# Reading a Binder Interface Through Its Edits: A Transketolase C-Terminal Domain

The target is a transketolase C-terminal domain-containing protein from the Terrabacteria group, possibly one domain of a longer chain. The binder is a 90-residue minibinder.

Target sequence: MAQEGSRGVVVAVGPMLERTLEAVAGLDLTVLYATTVVPFDGETLRTAVANAAPNVVVVEPYYEGALVPEVVHALRDVPTRIEAIGVPRRVLERYGSPAEHDAALGLSVAGIRARVVGFLG

Starting binder sequence: ESLMQRLARFVAEANFGEDASKEEIDENWEVIFEILDEIEAQGLSPESRERLDLIKEFGAELRAAMKEEGFVEEFDSEMRILKKLVNALQ

Here is the predicted structure of the unmutated complex.
Amino acid sequence: MAQEGSRGVVVAVGPMLERTLEAVAGLDLTVLYATTVVPFDGETLRTAVANAAPNVVVVEPYYEGALVPEVVHALRDVPTRIEAIGVPRRVLERYGSPAEHDAALGLSVAGIRARVVGFLG
Amino acid sequence: ESLMQRLARFVAEANFGEDASKEEIDENWEVIFEILDEIEAQGLSPESRERLDLIKEFGAELRAAMKEEGFVEEFDSEMRILKKLVNALQ
Repeated sequence: MAQEGSRGVVVAVGPMLERTLEAVAGLDLTVLYATTVVPFDGETLRTAVANAAPNVVVVEPYYEGALVPEVVHALRDVPTRIEAIGVPRRVLERYGSPAEHDAALGLSVAGIRARVVGFLG
Repeated sequence: ESLMQRLARFVAEANFGEDASKEEIDENWEVIFEILDEIEAQGLSPESRERLDLIKEFGAELRAAMKEEGFVEEFDSEMRILKKLVNALQ
């Protein structure tokens, strides 16, 4: 567990960990690291949500929303708000390197933070 | 009307749609940043200043992305995020 907080849980997937930690620094959120989507550690997610709140943000390096089914399954008996941050499906054909895609798609540190802050309200 | 209310109204009403010219979009961003500068000058709580700084940084990235050809219609999600951040300023 890379950070602890009480307002919700952020799941940082694979290479997104460092950027996510920077983006949510100082926010009252628990950060979990998922090295891969499969297998997904649903029990760790359930425990983290129980110790904080059922507001979940997933930050993933590929198509936005790919991990959401696993989050829903792990929390199937808990009313949960979910925000997914990832590569929007509309844009991959138009951009060059992953870094250029990150900046243009709002997956920069500022973009991720803006989405997390907007989600929490 | 406060500066924060003016900003929120302008962001909600300004045309960033597919029928807006690049010049119109750039003019809209100029107005947004003028209002943001005025808000910064009036003094803010630490929390509001942190949110203003995020709005300015995210806004600058979004403005730059909108200058690139062919991407105006792809920013609806980003504009919605901006609106949420702006509406939460006090």

## The site and the starting interface

Every structure and binding effect described here is computed; however plausible, none has been measured.

The starting binder sits on a helical part of the target that is rich in arginine (R90, R94, R113, R115) and also has small or greasy residues (A110, G111, A114, V117, G118). The loop residue S108 lies at its edge. The binder meets this surface with helix 3, helix 4 and the loop between them. On helix 3, L54 and F58 lie against the small residues, E50 forms a salt bridge with R113, and E61 hydrogen-bonds with S108. On helix 4, E78 forms a salt bridge with R90, while I81, K84 and L85 add further contacts.

Each variant below is built on the parent, meaning the best design so far. The parent changes only when a variant is predicted to beat it.

## Helices 3 and 4, the loop between them, and helix 2

The first variant is E50I + E61Y + E74Y + L85Y. In the parent, E50 pairs with target R113, E61 hydrogen-bonds with S108, the loop residue E74 lies against R90, and L85 on helix 4 rests on A114 and V117. With these four edits, the binder is predicted to bind the target far less tightly, so the parent stays. The model finds no reliable placement for the variant, and so there are no new contacts to read. One plausible factor is the loss of three acidic side chains facing an arginine-rich surface, but the edits came together and the blame can't be divided.

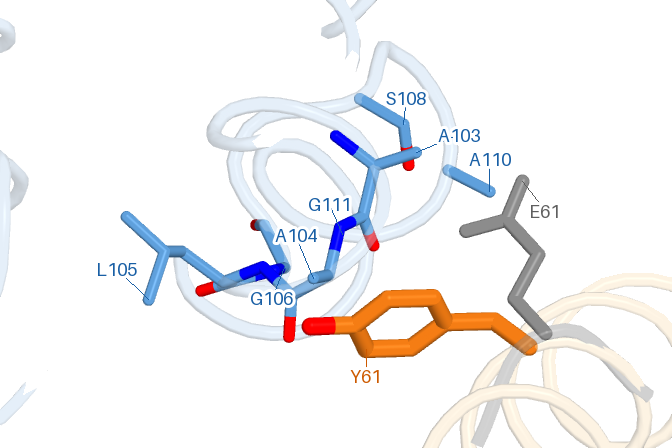
Close-up of E61Y laid onto the earlier design's pose, with the old side chain gray, the new one orange and target residues blue, including L105, S108, A110 and G111. These views use one predicted model apiece and draw its polar contacts as dashes; the discussion ignores those that don't recur across predictions.

The next variant is E30D. E30 is on helix 2 of the binder and has no lasting contact with the target. Note: E30D is expected to leave the complex with the target essentially unchanged. The parent is kept. D30 makes no lasting contact either, and swapping one acid for another away from the interface probably gives the target little to respond to.

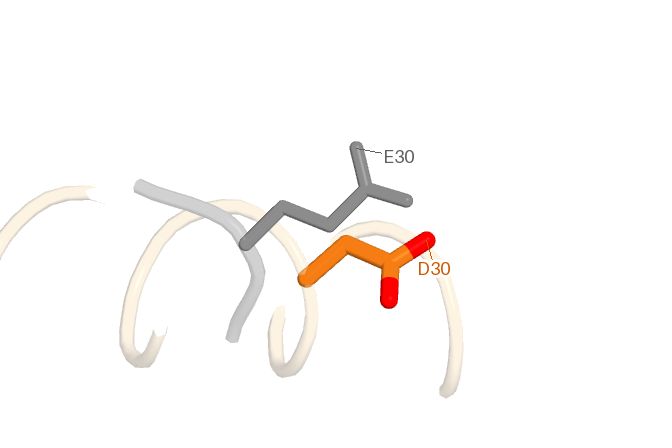
Close-up of E30D, with no target residue close enough to be drawn.

Next comes L54T + E69I + E74Q + I81F. L54 is in the thick of helix 3's contacts, touching target A110, R113, A114 and V117. In the loop, E69 only grazes R94 and E74 lies against R90; on helix 4, I81 touches A114 and R115. The L54T + E69I + E74Q + I81F variant looks like a far worse binder than the parent, by prediction, and is set aside. Its pose can't be trusted, so its contacts remain unknown. Threonine is smaller and more polar than leucine, so L54T may give up greasy contact, though the other three edits could matter as much.

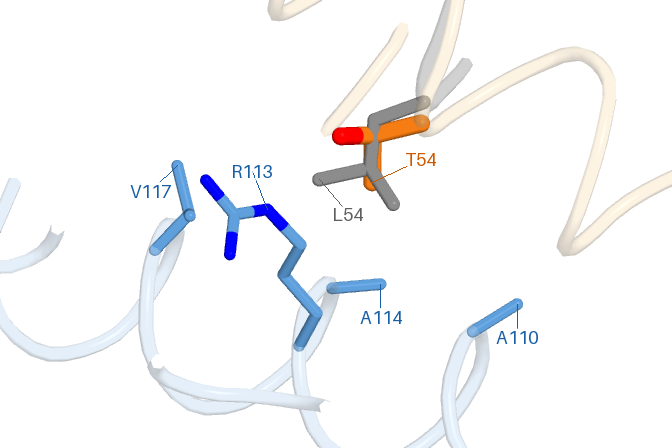
Close-up of L54T, with target residues A110, R113, A114 and V117.

The following variant is F58I + E78A + I81T + L85V. F58 on helix 3 rests on target G111 and A114. On helix 4, E78 holds R90 by a salt bridge, I81 touches A114 and R115, and L85 touches A114 and V117. In the F58I + E78A + I81T + L85V variant, the binder's predicted hold on the target is much weaker, and the parent remains. Again the modelled complex is too uncertain to show what replaces the old contacts. E78A removes the negative charge that faced R90, which may contribute, but nothing here separates it from its three companions.

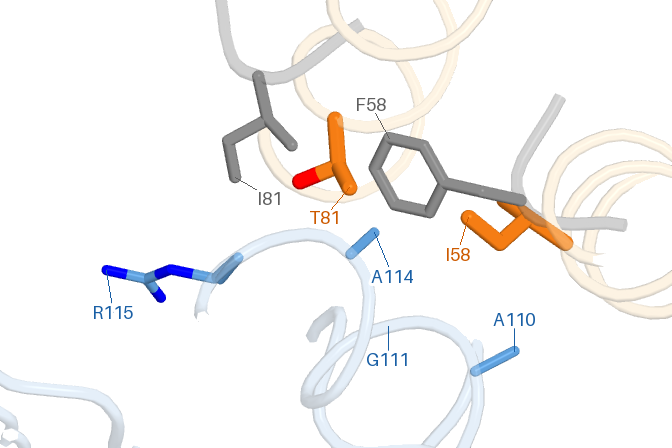
Close-up of F58I and I81T, with target residues A110, G111, A114 and R115.

## Position 58 and its surroundings

The next variant is E1S + K56R + F58Y + E73D. Of the four old residues, only F58 touches the target, at G111 and A114. E1 at the start of the chain, K56 on helix 3 and E73 in the loop have no lasting contact. E1S + K56R + F58Y + E73D in the binder: likely a better binder than the parent, by prediction. This variant becomes the new parent. Y58 keeps the contacts with G111 and A114, the other three new residues still touch nothing steadily, and the unedited loop residue F75 now reaches target L105. Tyrosine retains phenylalanine's aromatic ring, which may explain why the contact survives, but the contacts don't show which edit brings the gain.

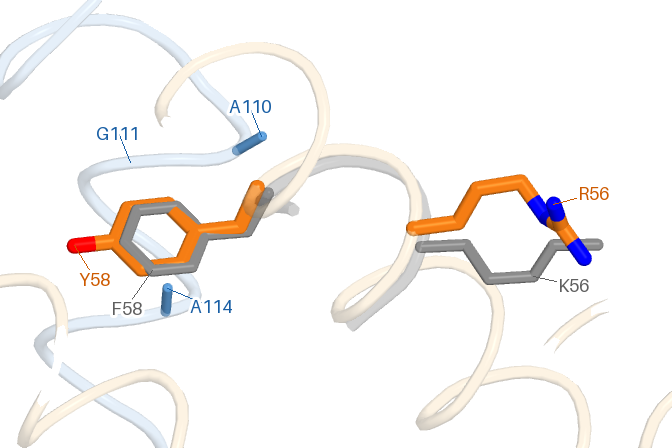
Close-up of F58Y and K56R, with target residues A110, G111 and A114.

On this new parent, the next variant is E61D + F75Y + I81W + L85K. E61 hydrogen-bonds with target S108, F75 rests on L105, I81 on A114 and R115, and L85 on A114 and V117. With these edits, the binder is predicted to bind the target far less tightly, so they are not carried forward. No dependable pose emerges from the model. L85K puts a positive charge where a greasy side chain met A114 and V117, on a surface already rich in arginine; that is a likely problem, though not an isolated one.

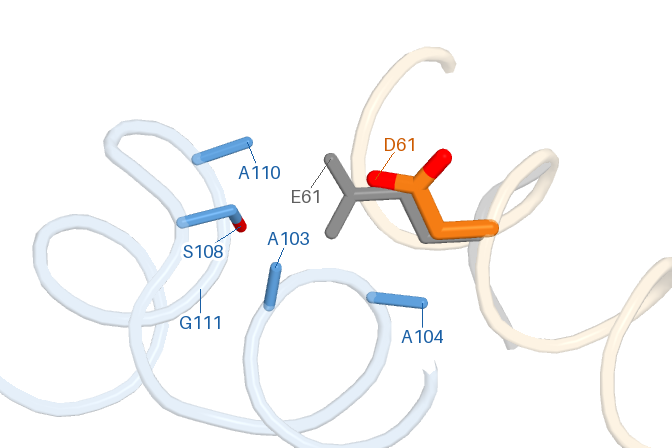
Close-up of E61D laid onto the earlier design's pose, with target residues A103, A104, S108, A110 and G111.

## The loop and the core of helix 3

The next variant is E69N. E69 sits at the start of the loop and, in this parent, has no lasting contact with the target. Note: E69N is expected to leave the complex with the target about as strong as before. The parent stays. N69 lightly brushes target R94 and D102, and such slight contacts probably add too little to matter.

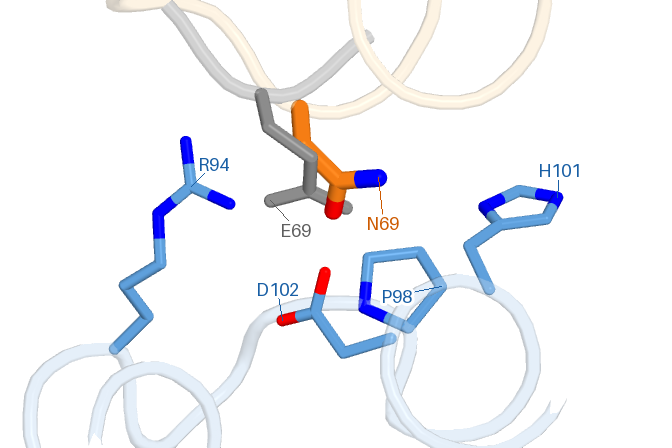
Close-up of E69N, with target residues R94, P98, H101 and D102.

Then comes L54A + E57R + L62K + E69R. On helix 3, L54 rests on target R113, A114 and V117, E57 on A110, and L62 just reaches L105; E69 in the loop touches nothing steadily. The L54A + E57R + L62K + E69R variant looks like a far worse binder than the parent, by prediction, and is dropped. The model can't place it with confidence. Alanine offers much less greasy surface than leucine, so L54A may be part of the cause, as L54T may have been earlier, but in both cases other edits came along.

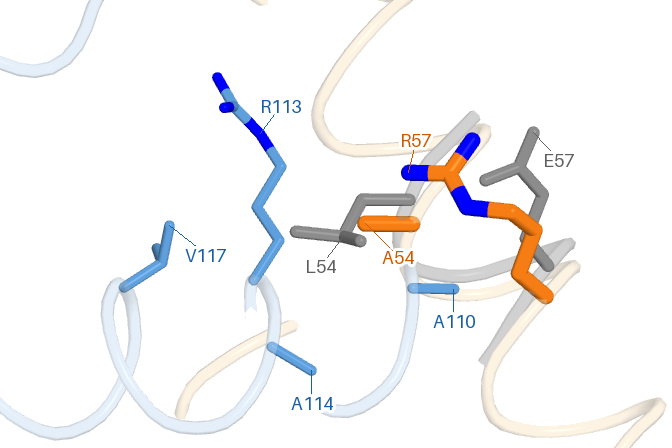
Close-up of L54A and E57R laid onto the earlier design's pose, with target residues A110, R113, A114 and V117.

## The far end of helix 4

The next variant is A88L. A88 lies near the end of the binder's helix 4 and makes no lasting contact with the target. In the A88L variant, the binder's predicted hold on the target is stronger, and the edit is carried forward. L88 now rests on target V117 and G121. Elsewhere, V72 in the loop gains contact with R90, while F75 loses L105. Because this edit stands alone, the gain can be credited to it, and the likely reason is that leucine's larger greasy side chain reaches a surface that alanine leaves uncovered.

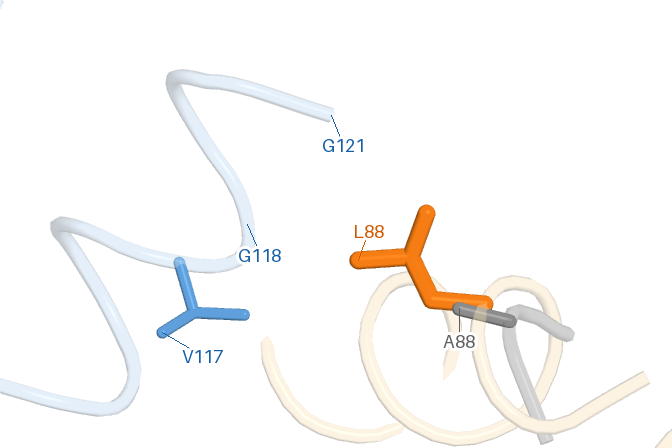
Close-up of A88L, with target residues V117, G118 and G121.

## The loop and the start of helix 4

The next variant is S77D. S77, at the start of helix 4, only grazes target R90. S77D in the binder: likely on par with the parent, by prediction, so the parent stays. D77 has no lasting contact with the target. An acid near an arginine sounds attractive, but a charge that settles into no steady contact probably adds little.

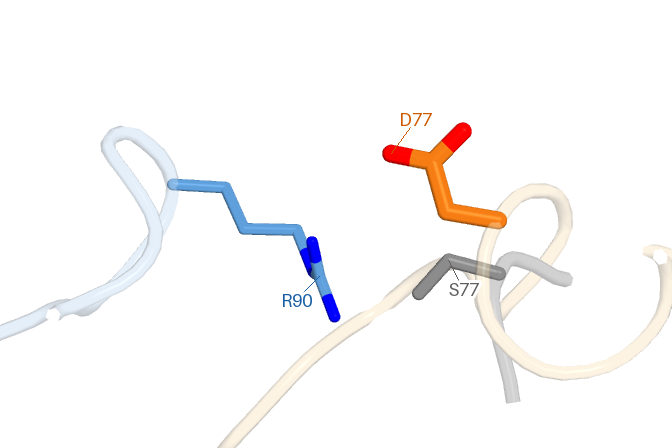
Close-up of S77D, with target residue R90.

Next is F71E. F71 is a loop residue whose ring rests on target H101. With F71E, the binder is predicted to bind the target about as tightly as before, and the parent is kept. E71 touches nothing steadily, and neighboring V72 loses its contact with R90. These loop contacts therefore seem to contribute little to the predicted binding.

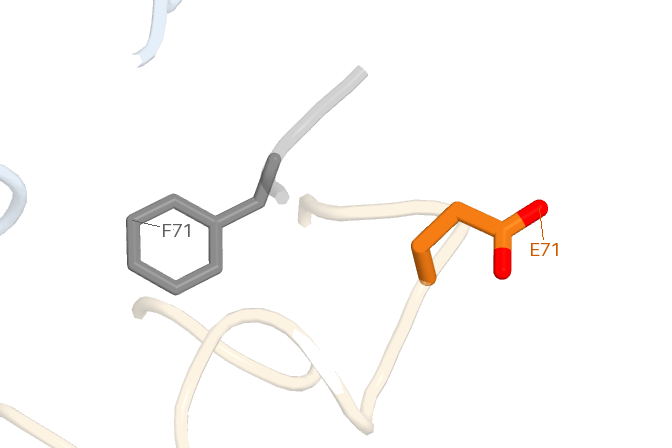
Close-up of F71E, with the old binder laid onto the new pose and no target residue close enough to be drawn.

## Helix 3 against G111 and A114

The next variant is Y58S. Y58, on helix 3, rests on target G111 and A114. Note: Y58S is expected to weaken the complex with the target severely. The parent stays. The modelled pose is no longer reliable, so S58 has no contacts that can be read. As a single edit, it makes the case for this position directly: serine is small and has no aromatic ring, so it probably can't cover what tyrosine covers.

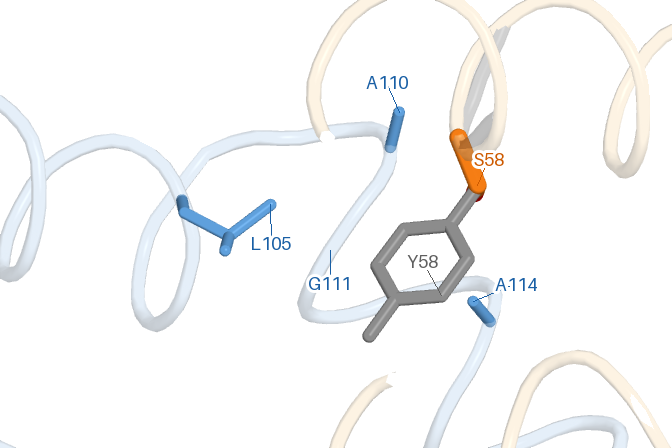
Close-up of Y58S laid onto the earlier design's pose, with target residues L105, A110, G111 and A114.

## The middle of helix 4, and helix 3 beside A110

The next variant is I81T. I81, on helix 4, touches target A114 and R115. The I81T variant looks like a better binder than the parent, by prediction, and becomes the new parent. T81 touches the same two residues, so the contacts don't explain the gain. Threonine's polarity may suit a place beside an arginine better than isoleucine does. The same edit appeared earlier in a group of four that fared far worse; on its own, in this later parent, it helps.

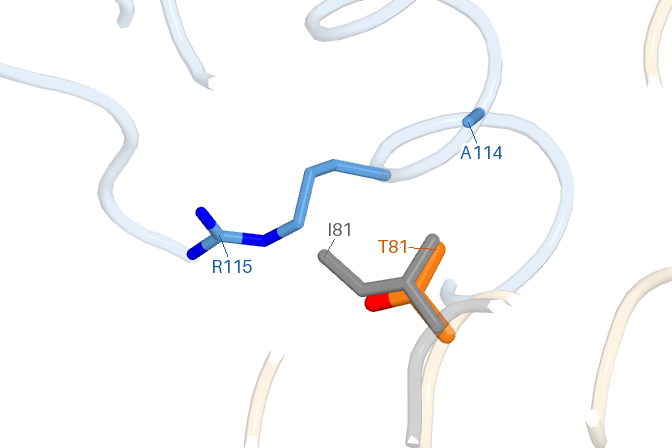
Close-up of I81T, with target residues A114 and R115.

Next is E57K. E57, on helix 3, rests on target A110. In the E57K variant, the binder's predicted hold on the target is about the same, and the parent stays. K57 only skims A110, and two loop contacts disappear: the hydrogen bond from F71's backbone to R94, and V72's contact with R90. None of these seems to carry much of the predicted binding.

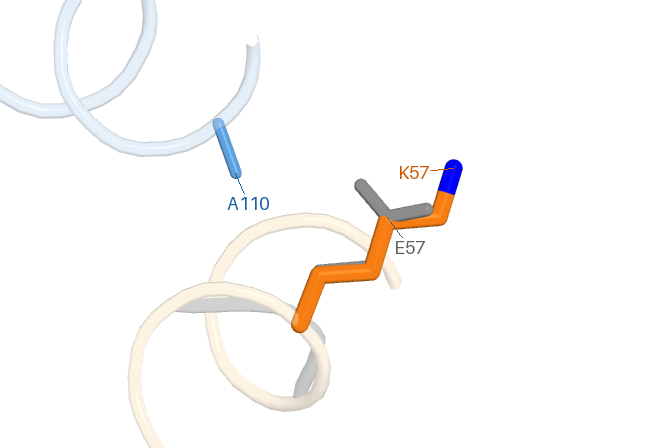
Close-up of E57K, with target residue A110.

The next variant is T81P. T81 touches target A114 and R115. T81P in the binder: likely a poorer binder than the parent, by prediction, so T81 is retained. P81 still touches both residues, F71 gains contact with A104, and V72 loses R90. The contacts alone don't account for the drop, but proline generally fits poorly within a helix, so strain in helix 4 is a reasonable suspect.

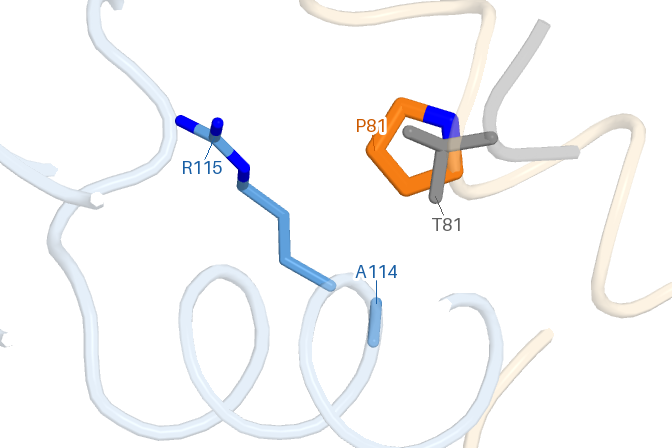
Close-up of T81P, with target residues A114 and R115.

Then comes L85Y. L85, on helix 4, rests on target A114 and V117. With L85Y, the binder is predicted to bind the target far less tightly, and L85 is kept. The model gives no trustworthy pose. Tyrosine is larger than leucine and carries a polar hydroxyl, so it probably suits this greasy contact poorly. This single edit also shows that L85Y could have done much of the damage in the first variant.

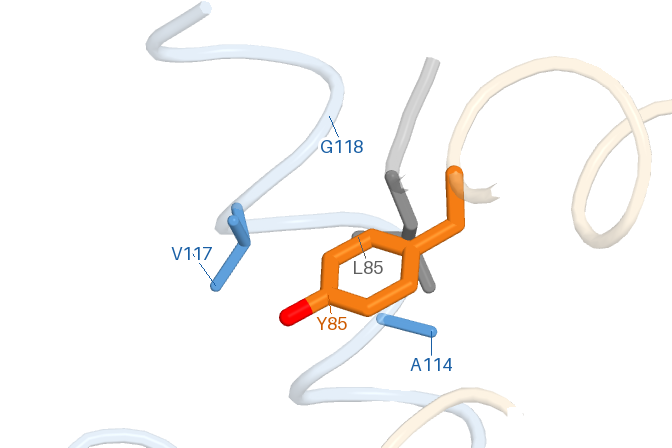
Close-up of L85Y, with target residues A114, V117 and G118.

## The finished interface

The best design is therefore the parent that gained I81T. It differs from the start by E1S, K56R, F58Y, E73D, I81T and A88L, and is predicted to bind far better.

Final binder sequence: SSLMQRLARFVAEANFGEDASKEEIDENWEVIFEILDEIEAQGLSPESRERLDLIREYGAELRAAMKEEGFVDEFDSEMRTLKKLVNLLQ

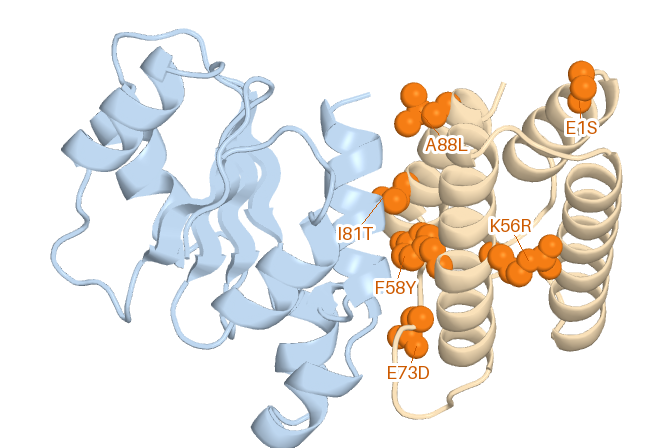
The whole final complex, with the target pale blue, the binder pale orange, and the side chains that differ from the start shown as orange spheres.

## What this target wants from a binder

The predictions favor a greasy ridge along helices 3 and 4, set against A114, V117 and their neighbors. Position 58 calls for a large aromatic side chain: tyrosine holds its place, and serine alone is predicted to be very costly. Position 85 favors leucine, and tyrosine there is best avoided; valine and lysine also appeared in failing groups, though never alone. Position 88 rewards leucine over alanine. Leucine at 54 looks important, but its replacements were only tried alongside other edits.

Around that ridge, polar and charged groups suit the target's edges. E78 pairs with R90 and E61 hydrogen-bonds with S108, and keeping both is prudent, though neither was tested alone. Threonine is favored at 81, where proline is predicted to hurt. K84 rests on G118 and was never varied.

Other positions look forgiving. Single edits at 30, 57, 69, 71 and 77 leave predicted binding about the same, even when a contact is lost. For this target, the predictions favor protecting the helical core first and spending changes on places where a side chain can cover new surface, as L88 does.